Client: My target is ribonuclease M5 from Veillonella: MLKEVIVVEGKSDIQRIHQAIDADCIATEGFTLRKGVIEQIRVAYEKRGIIILTDPDTAGERIRRVLTKKFPNAQHAFVPRDEAYANDDIGIEQASPESIIKALSVLHTESLVSSEEFTMADLVRHGLSGFPNSADKRAAVGAALGIGYGNGKQFLYRLNHYGISRDEYEQAVSRC

My starting design is a 64-residue minibinder: SKEARIRRLEGNLRWIYAILLFQGRKYREYKDVDEKEAAKAKKNLALLLRLYAEEREALRRAKQ

The two are predicted to dock like this:
Amino acid sequence: MLKEVIVVEGKSDIQRIHQAIDADCIATEGFTLRKGVIEQIRVAYEKRGIIILTDPDTAGERIRRVLTKKFPNAQHAFVPRDEAYANDDIGIEQASPESIIKALSVLHTESLVSSEEFTMADLVRHGLSGFPNSADKRAAVGAALGIGYGNGKQFLYRLNHYGISRDEYEQAVSRC
Amino acid sequence: SKEARIRRLEGNLRWIYAILLFQGRKYREYKDVDEKEAAKAKKNLALLLRLYAEEREALRRAKQ
Repeated sequence: MLKEVIVVEGKSDIQRIHQAIDADCIATEGFTLRKGVIEQIRVAYEKRGIIILTDPDTAGERIRRVLTKKFPNAQHAFVPRDEAYANDDIGIEQASPESIIKALSVLHTESLVSSEEFTMADLVRHGLSGFPNSADKRAAVGAALGIGYGNGKQFLYRLNHYGISRDEYEQAVSRC
Repeated sequence: SKEARIRRLEGNLRWIYAILLFQGRKYREYKDVDEKEAAKAKKNLALLLRLYAEEREALRRAKQ
């Protein structure tokens, strides 16, 4: 039914997604993006479009960045880290169908050109950088905007490259 | 840009609608068969209806 193909890290992630939506999925099956997997993803990207939904951890973000360089018009979905954590493990396979639904309801495409709307001063002013609880606040605001978690630099990058308006940012900050 | 934001919001509405249809089918399938699965689908439908309304309003404002 849906045009786009969801790219995830493993088969368990696919099983969890299928509790929320019957979308086609491709699993990368690890950090080494083998040529065969890349070509499978490329065919899907060219014919249908892709949505990247990787684990909210360092490895998942590395995979996301590699795929984004190869497929710049990919869409992005993010599950918040605290919604993908269980049994001392982090991954989409730990997320509830509700968390997956919310992630797939707020998709972003990365722009190659910064909007230059946001600065580090904005983050400091709103407590998102430079304070003991800034990481927690970035996590909350990121979840509200559907851009996931990142350190201050990564968070600012996403604000400027995912088409977030000043109004959307301020609304998200005010709710958190 | 305004146009890019509008395209994003329209895309989000398409996805929310598709998920609504899927969860609606699950609810109808399990309503009289599996109370737990029907309750999960019903909870998801309520969430999706709220998300849809919010995104429709955001799109309306973006087009002004």

Where do they meet?

Consultant: All structures and binding outcomes here are computer predictions, not measurements. The binder's first helix lies across target L2, Q19 to D22 and I101 to H108, reaching G163 to E168. Its second helix meets target E98, I101, K102 and D167.

Client: So if I introduce R8V+Q23M, does binding go down?

Consultant: Yes, predicted binding drops sharply. In the first helix, binder R8 rests against target H108, hydrogen-bonds to the G163 backbone and forms a salt bridge with E168. Binder Q23 bonds to the target's A20 backbone. Neither new side chain can supply those bonds, and the variant has no reliable placement.

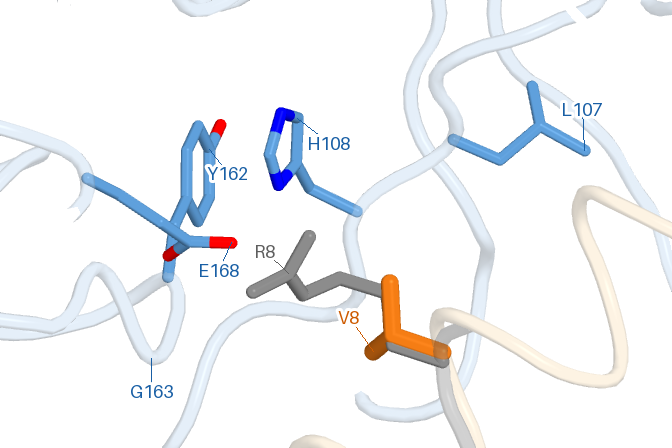
R8V on the earlier pose, near L107, H108, Y162, G163 and E168, with the old side chain gray, the new orange and target residues blue. The close-ups each come from a single predicted structure, whose polar contacts are dashed; the text follows the consensus of the predictions, so the two can differ.

Client: In what direction, if any, would N12Q move binding?

Consultant: Steeply downward, in the prediction. Binder N12 sits against target S105 and V106 and hydrogen-bonds to the L107 backbone. Glutamine keeps the amide, yet no convincing complex forms, suggesting that its extra length is a poor fit.

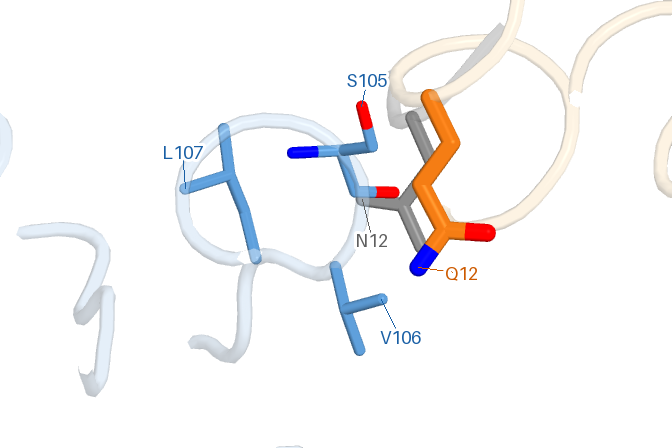
N12Q beside target S105, V106 and L107.

Client: Suppose R5H+A18V were present. Would this be a poorer binder?

Consultant: Yes, a much poorer one is predicted. Binder R5 originally touches target S165, and binder A18 touches target L2. Valine might crowd L2, but the docking is uncertain and neither mutation is isolated.

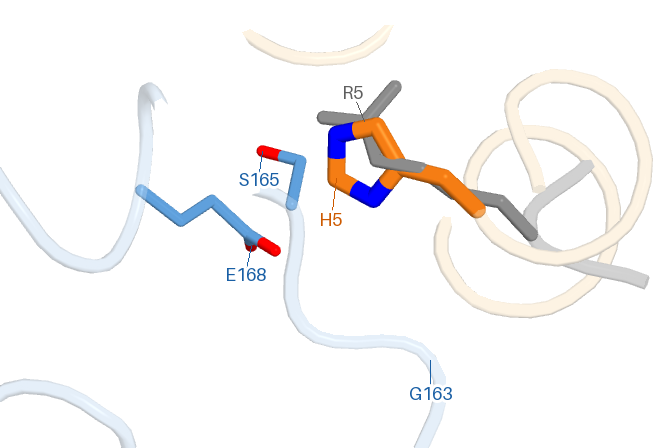
R5H near target G163, S165 and E168.

Client: Does I16Q+K26Y make it a better binder?

Consultant: No, predicted binding is about the same. Binder Q16 keeps isoleucine's contact with target S105 and adds a backbone hydrogen bond, while Y26 loses lysine's bond to the target's Q19 backbone. These may cancel, or both may matter little. The starting design remains the baseline.

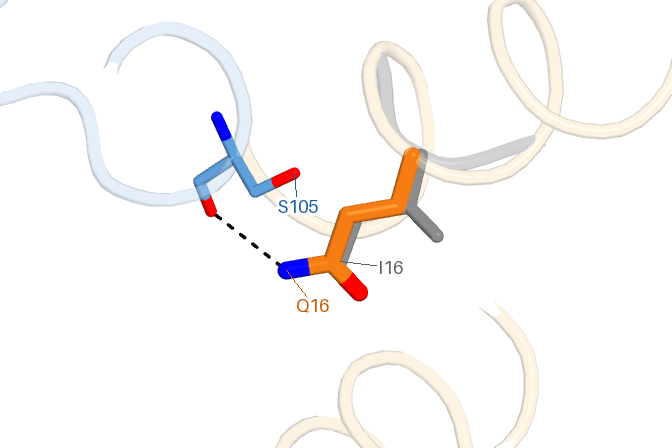
I16Q beside target S105.

Client: Does Q23F improve binding, or is it a liability?

Consultant: It's a major predicted liability, leaving no dependable bound arrangement. Phenylalanine cannot replace glutamine's hydrogen bond to the target's A20 backbone, and its ring may also be too bulky.

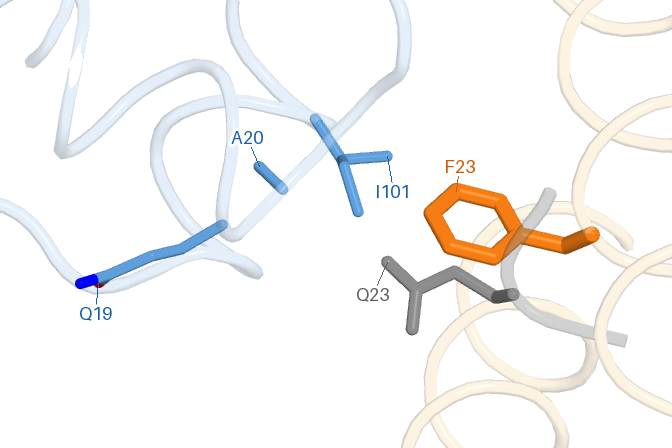
Q23F near target Q19, A20 and I101.

Client: Summarise the binding consequence of K26N+R61M.

Consultant: Reduced binding, as modelled. Binder K26 loses its bond to target Q19, and R61, in the second helix, loses its salt bridge to target D167. Neither replacement makes a lasting contact, so either loss could be responsible.

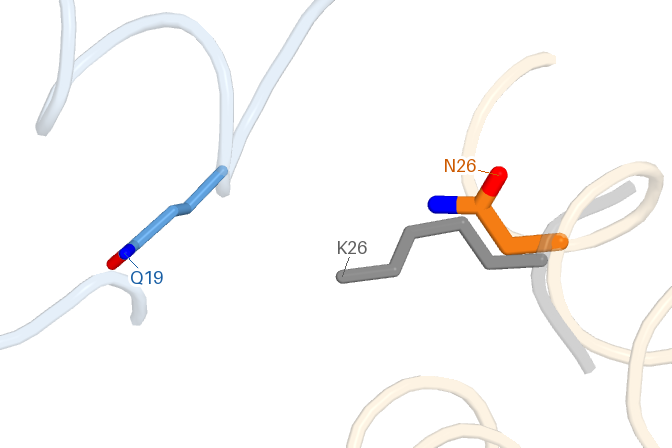
K26N near target Q19.

Client: If I introduce W15A+A41V, does binding go down?

Consultant: No, predicted binding rises greatly, and this becomes the baseline. Binder W15 contacts target L2, I6, I51, L104 and L107 and hydrogen-bonds to E4, whereas A15 only grazes L2, L104 and L107. Binder position 41 has no stable target contact either way, and binder K43 loses its salt bridge to target E98.

These losses don't explain the gain. Removing the bulky ring may let the helix settle better, or valine may help the binder's own packing.

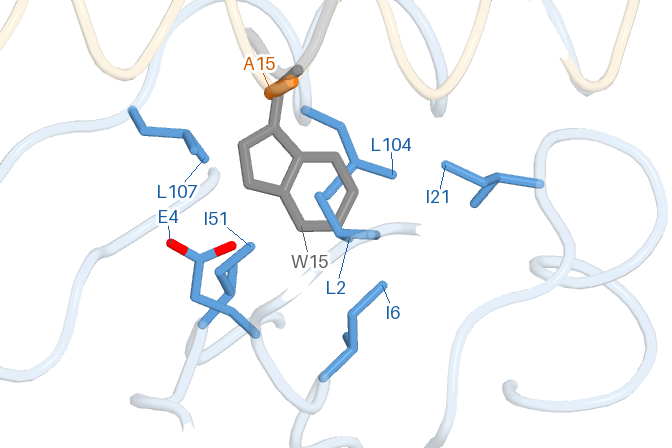
W15A amid target L2, E4, I6, I21, I51, L104 and L107.

Client: Which way, if any, would N12S+K26I move binding from there?

Consultant: Far downward, by prediction. Binder S12 keeps the bond to target L107 but loses asparagine's packing against S105 and V106. Binder K26 already lacks a stable contact in this baseline, as does I26, so the shortened residue 12 is the likelier cause.

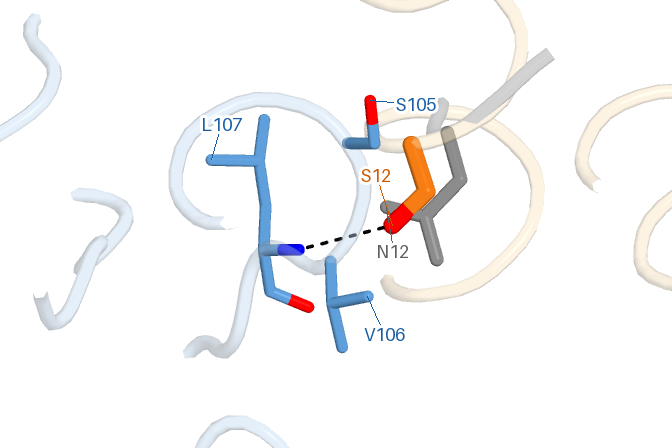
N12S beside target S105, V106 and L107.

Client: Suppose D32G were present. Would the binder be poorer?

Consultant: No, it's predicted to be about as good. This binder loop position engages the target with neither residue, and the baseline keeps D32.

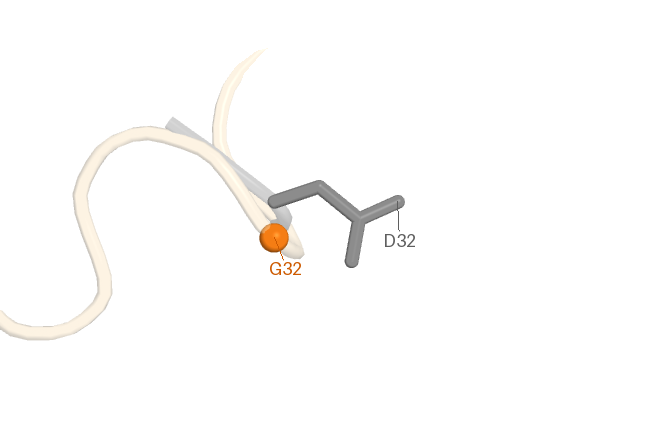
D32G, with no target residue close enough to draw.

Client: Does N12L+A15L make a better binder?

Consultant: No, a far worse one is expected, with no credible docking. Leucine at 12 cannot make asparagine's bond to the target's L107 backbone, and leucine at 15 may restore unwelcome bulk near L2 and L104.

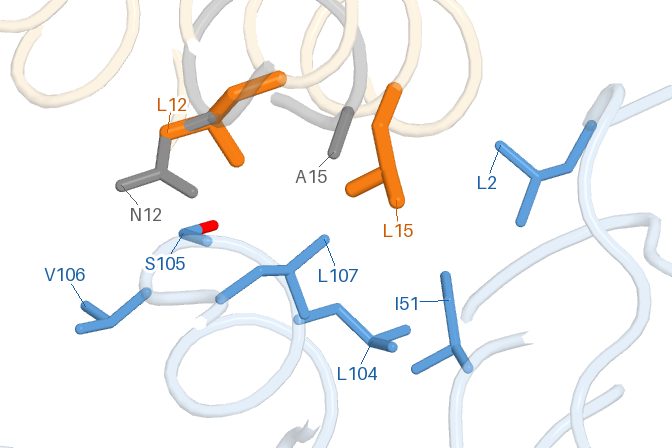
N12L+A15L near target L2, I51 and L104 to L107.

Client: Is R8A an improvement or a liability?

Consultant: A large predicted liability. Alanine gives up arginine's contacts with target H108, G163 and E168, and binder N12 stops packing against S105 and V106. R8 therefore seems to hold the neighbouring helical turn in place too.

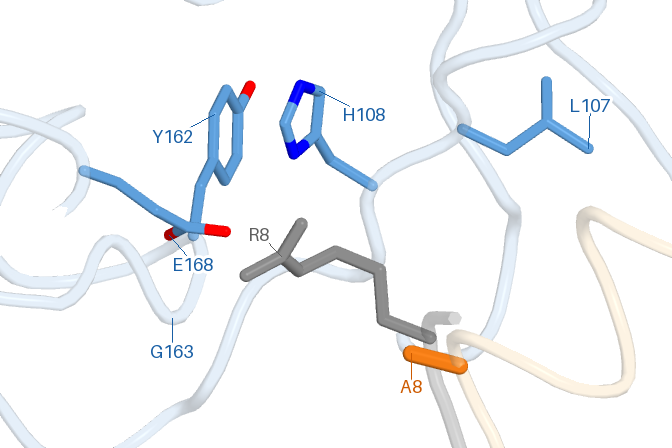
R8A near target H108, G163 and E168.

Client: Sum up what R8T+Q23M does to binding.

Consultant: Greatly reduced predicted binding, without a trustworthy complex. Threonine lacks arginine's reach and charge, while methionine cannot make binder Q23's hydrogen bonds, which in this baseline reach the backbone of both target Q19 and A20.

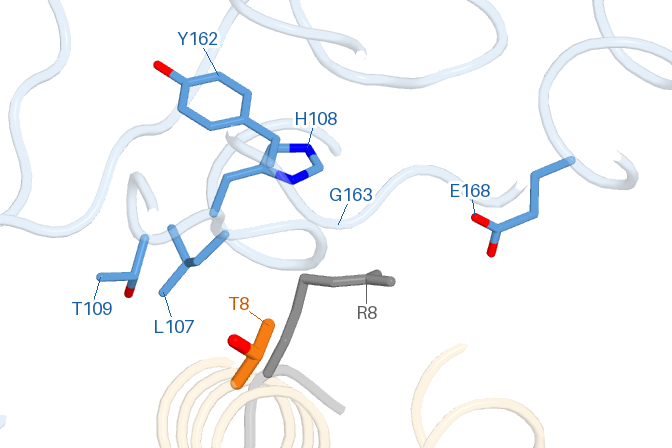
R8T near target H108, T109, G163 and E168.

Client: So with R8E+F22N, does binding go down?

Consultant: Yes, computed binding falls steeply, and the placement becomes uncertain. Glutamate at 8 would probably repel target E168. Asparagine at 22 also removes the ring that covers target A20, I21 and D22.

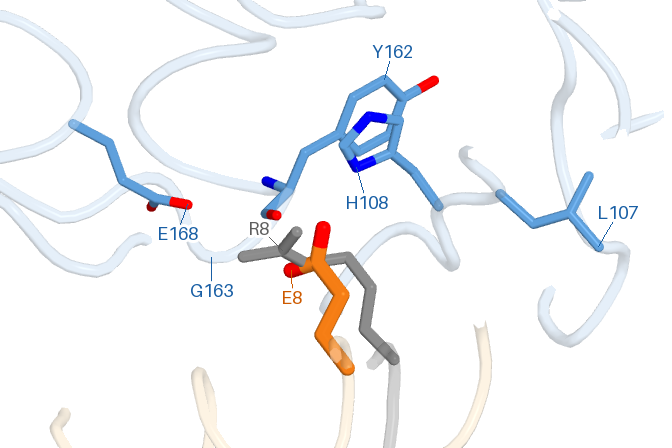
R8E near target H108, G163 and E168.

Client: In what direction, if any, would R5H+F22L move binding?

Consultant: Strongly downward, as modelled. Binder R5 only brushes target S165 and E168, while H5 packs against both and bonds to E168. However, residue 22 leaves the target's A20 to D22 stretch for M1 and L2, and binder N12, A18 and I19 all lose some packing. The helix appears to shift, perhaps for want of the ring.

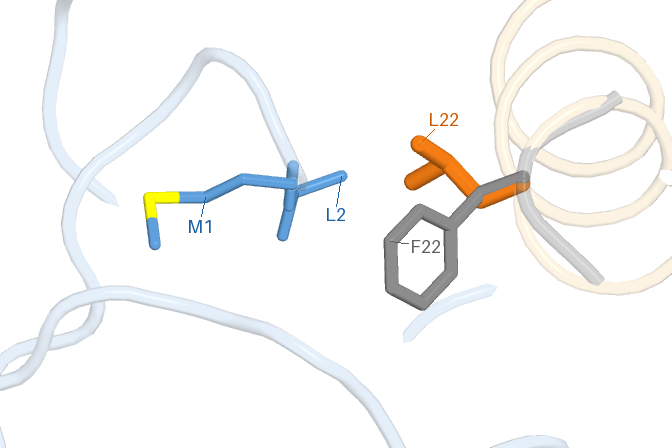
F22L near target M1 and L2, with the old binder laid onto the new pose.

Client: Suppose K26N+L47D were present. Would binding be poorer?

Consultant: Yes, far poorer in the prediction, with no well-defined complex. Binder L47 lies against target E98, so aspartate would put like charges together. That seems a likelier cause than changing K26, which has no lasting contact to lose.

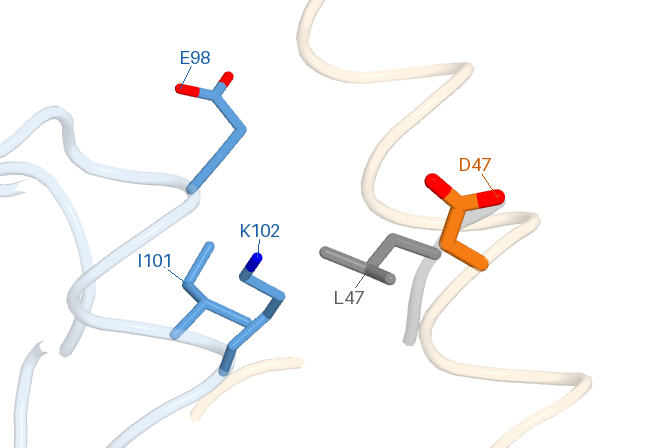
L47D near target E98, I101 and K102.

Client: Does N44I make this a better binder?

Consultant: No, a worse one is predicted. This second-helix residue trades contact with target I101 for E98, whose charge isoleucine cannot complement. Binder R25 also loses its salt bridge to target D22.

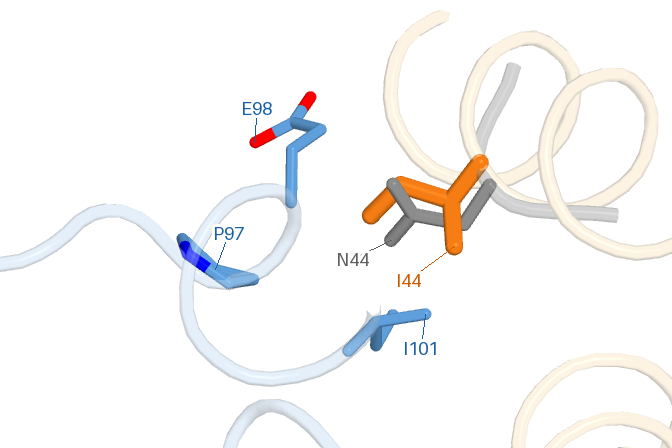
N44I near target P97, E98 and I101.

Client: Does N44R improve binding, or is it a liability?

Consultant: It improves predicted binding and joins the baseline. Arginine keeps the contact with target I101, extends along P97 and E98, and forms a salt bridge with E98. Its long stem and charged tip appear to suit this partly hydrophobic, partly acidic patch. Binder L47 also regains contact with target K102.

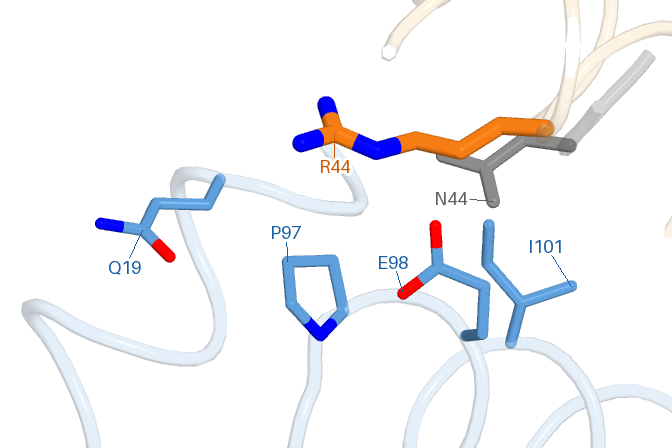
N44R near target Q19, P97, E98 and I101.

Client: Summarise the consequence of R44K.

Consultant: Sharply reduced binding, by prediction. Lysine still touches target P97, E98 and I101 but makes no salt bridge, and binder R8 loses its packing against target H108. Positive charge alone seems insufficient without arginine's longer reach and forked tip.

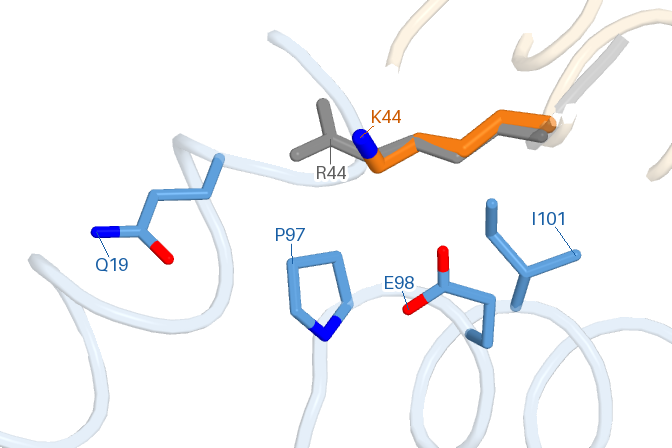
R44K near target Q19, P97, E98 and I101.

Client: If I introduce A15S+I19Y, does binding go down?

Consultant: Yes, predicted binding drops a long way. Binder S15 grazes the same residues as alanine. Binder I19 nestles against target I21, I101 and L104, whereas Y19 leaves I101, reaches L2 and S105, and bonds to the L104 backbone. Meanwhile, binder N12 loses contact with target V106, and Q23 its bond to target Q19. Tyrosine may be displacing its neighbours, though serine could contribute.

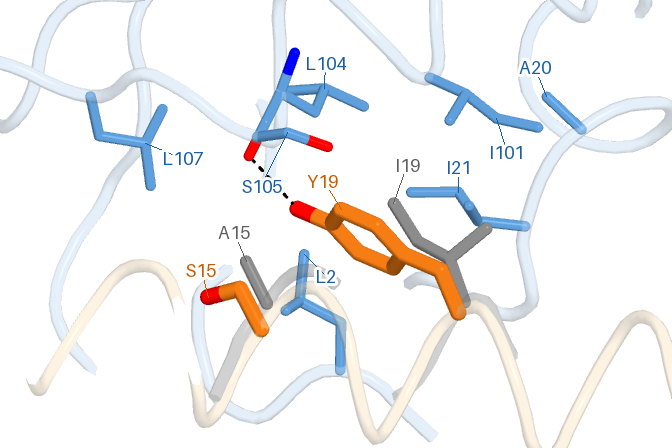
A15S+I19Y near target L2, I21, I101, L104, S105 and L107.

Client: Which design comes out best?

Consultant: The one carrying W15A+A41V+N44R, predicted to bind far better than the start, with a confidently modelled interface: SKEARIRRLEGNLRAIYAILLFQGRKYREYKDVDEKEAAKVKKRLALLLRLYAEEREALRRAKQ

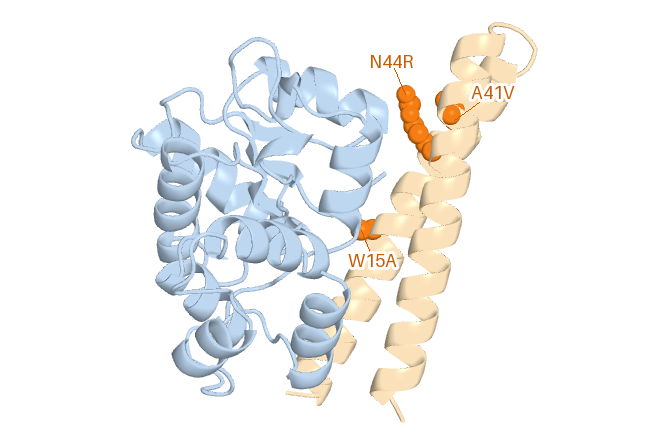
The final complex, with the target pale blue, the binder pale orange and the W15A+A41V+N44R side chains as orange spheres.

Client: What does this target want from a binder?

Consultant: The predictions favor precisely sized polar side chains around a hydrophobic centre. Binder R8 and R44 pair with target E168 and E98, while the amides of binder N12 and Q23 bond to the target backbone around L107 and A20. Single mutations support all four choices.

Between them, the favored design has a small A15, aliphatic I19 and aromatic F22, with L47 alongside, though that evidence comes from paired mutations. Binder positions 16, 26 and 32 look more tolerant.

The predictions argue against bulk at 15 and 19, acids at 8 and 47, resizing N12, hydrophobic replacements for Q23, and treating lysine as arginine's equal at 44.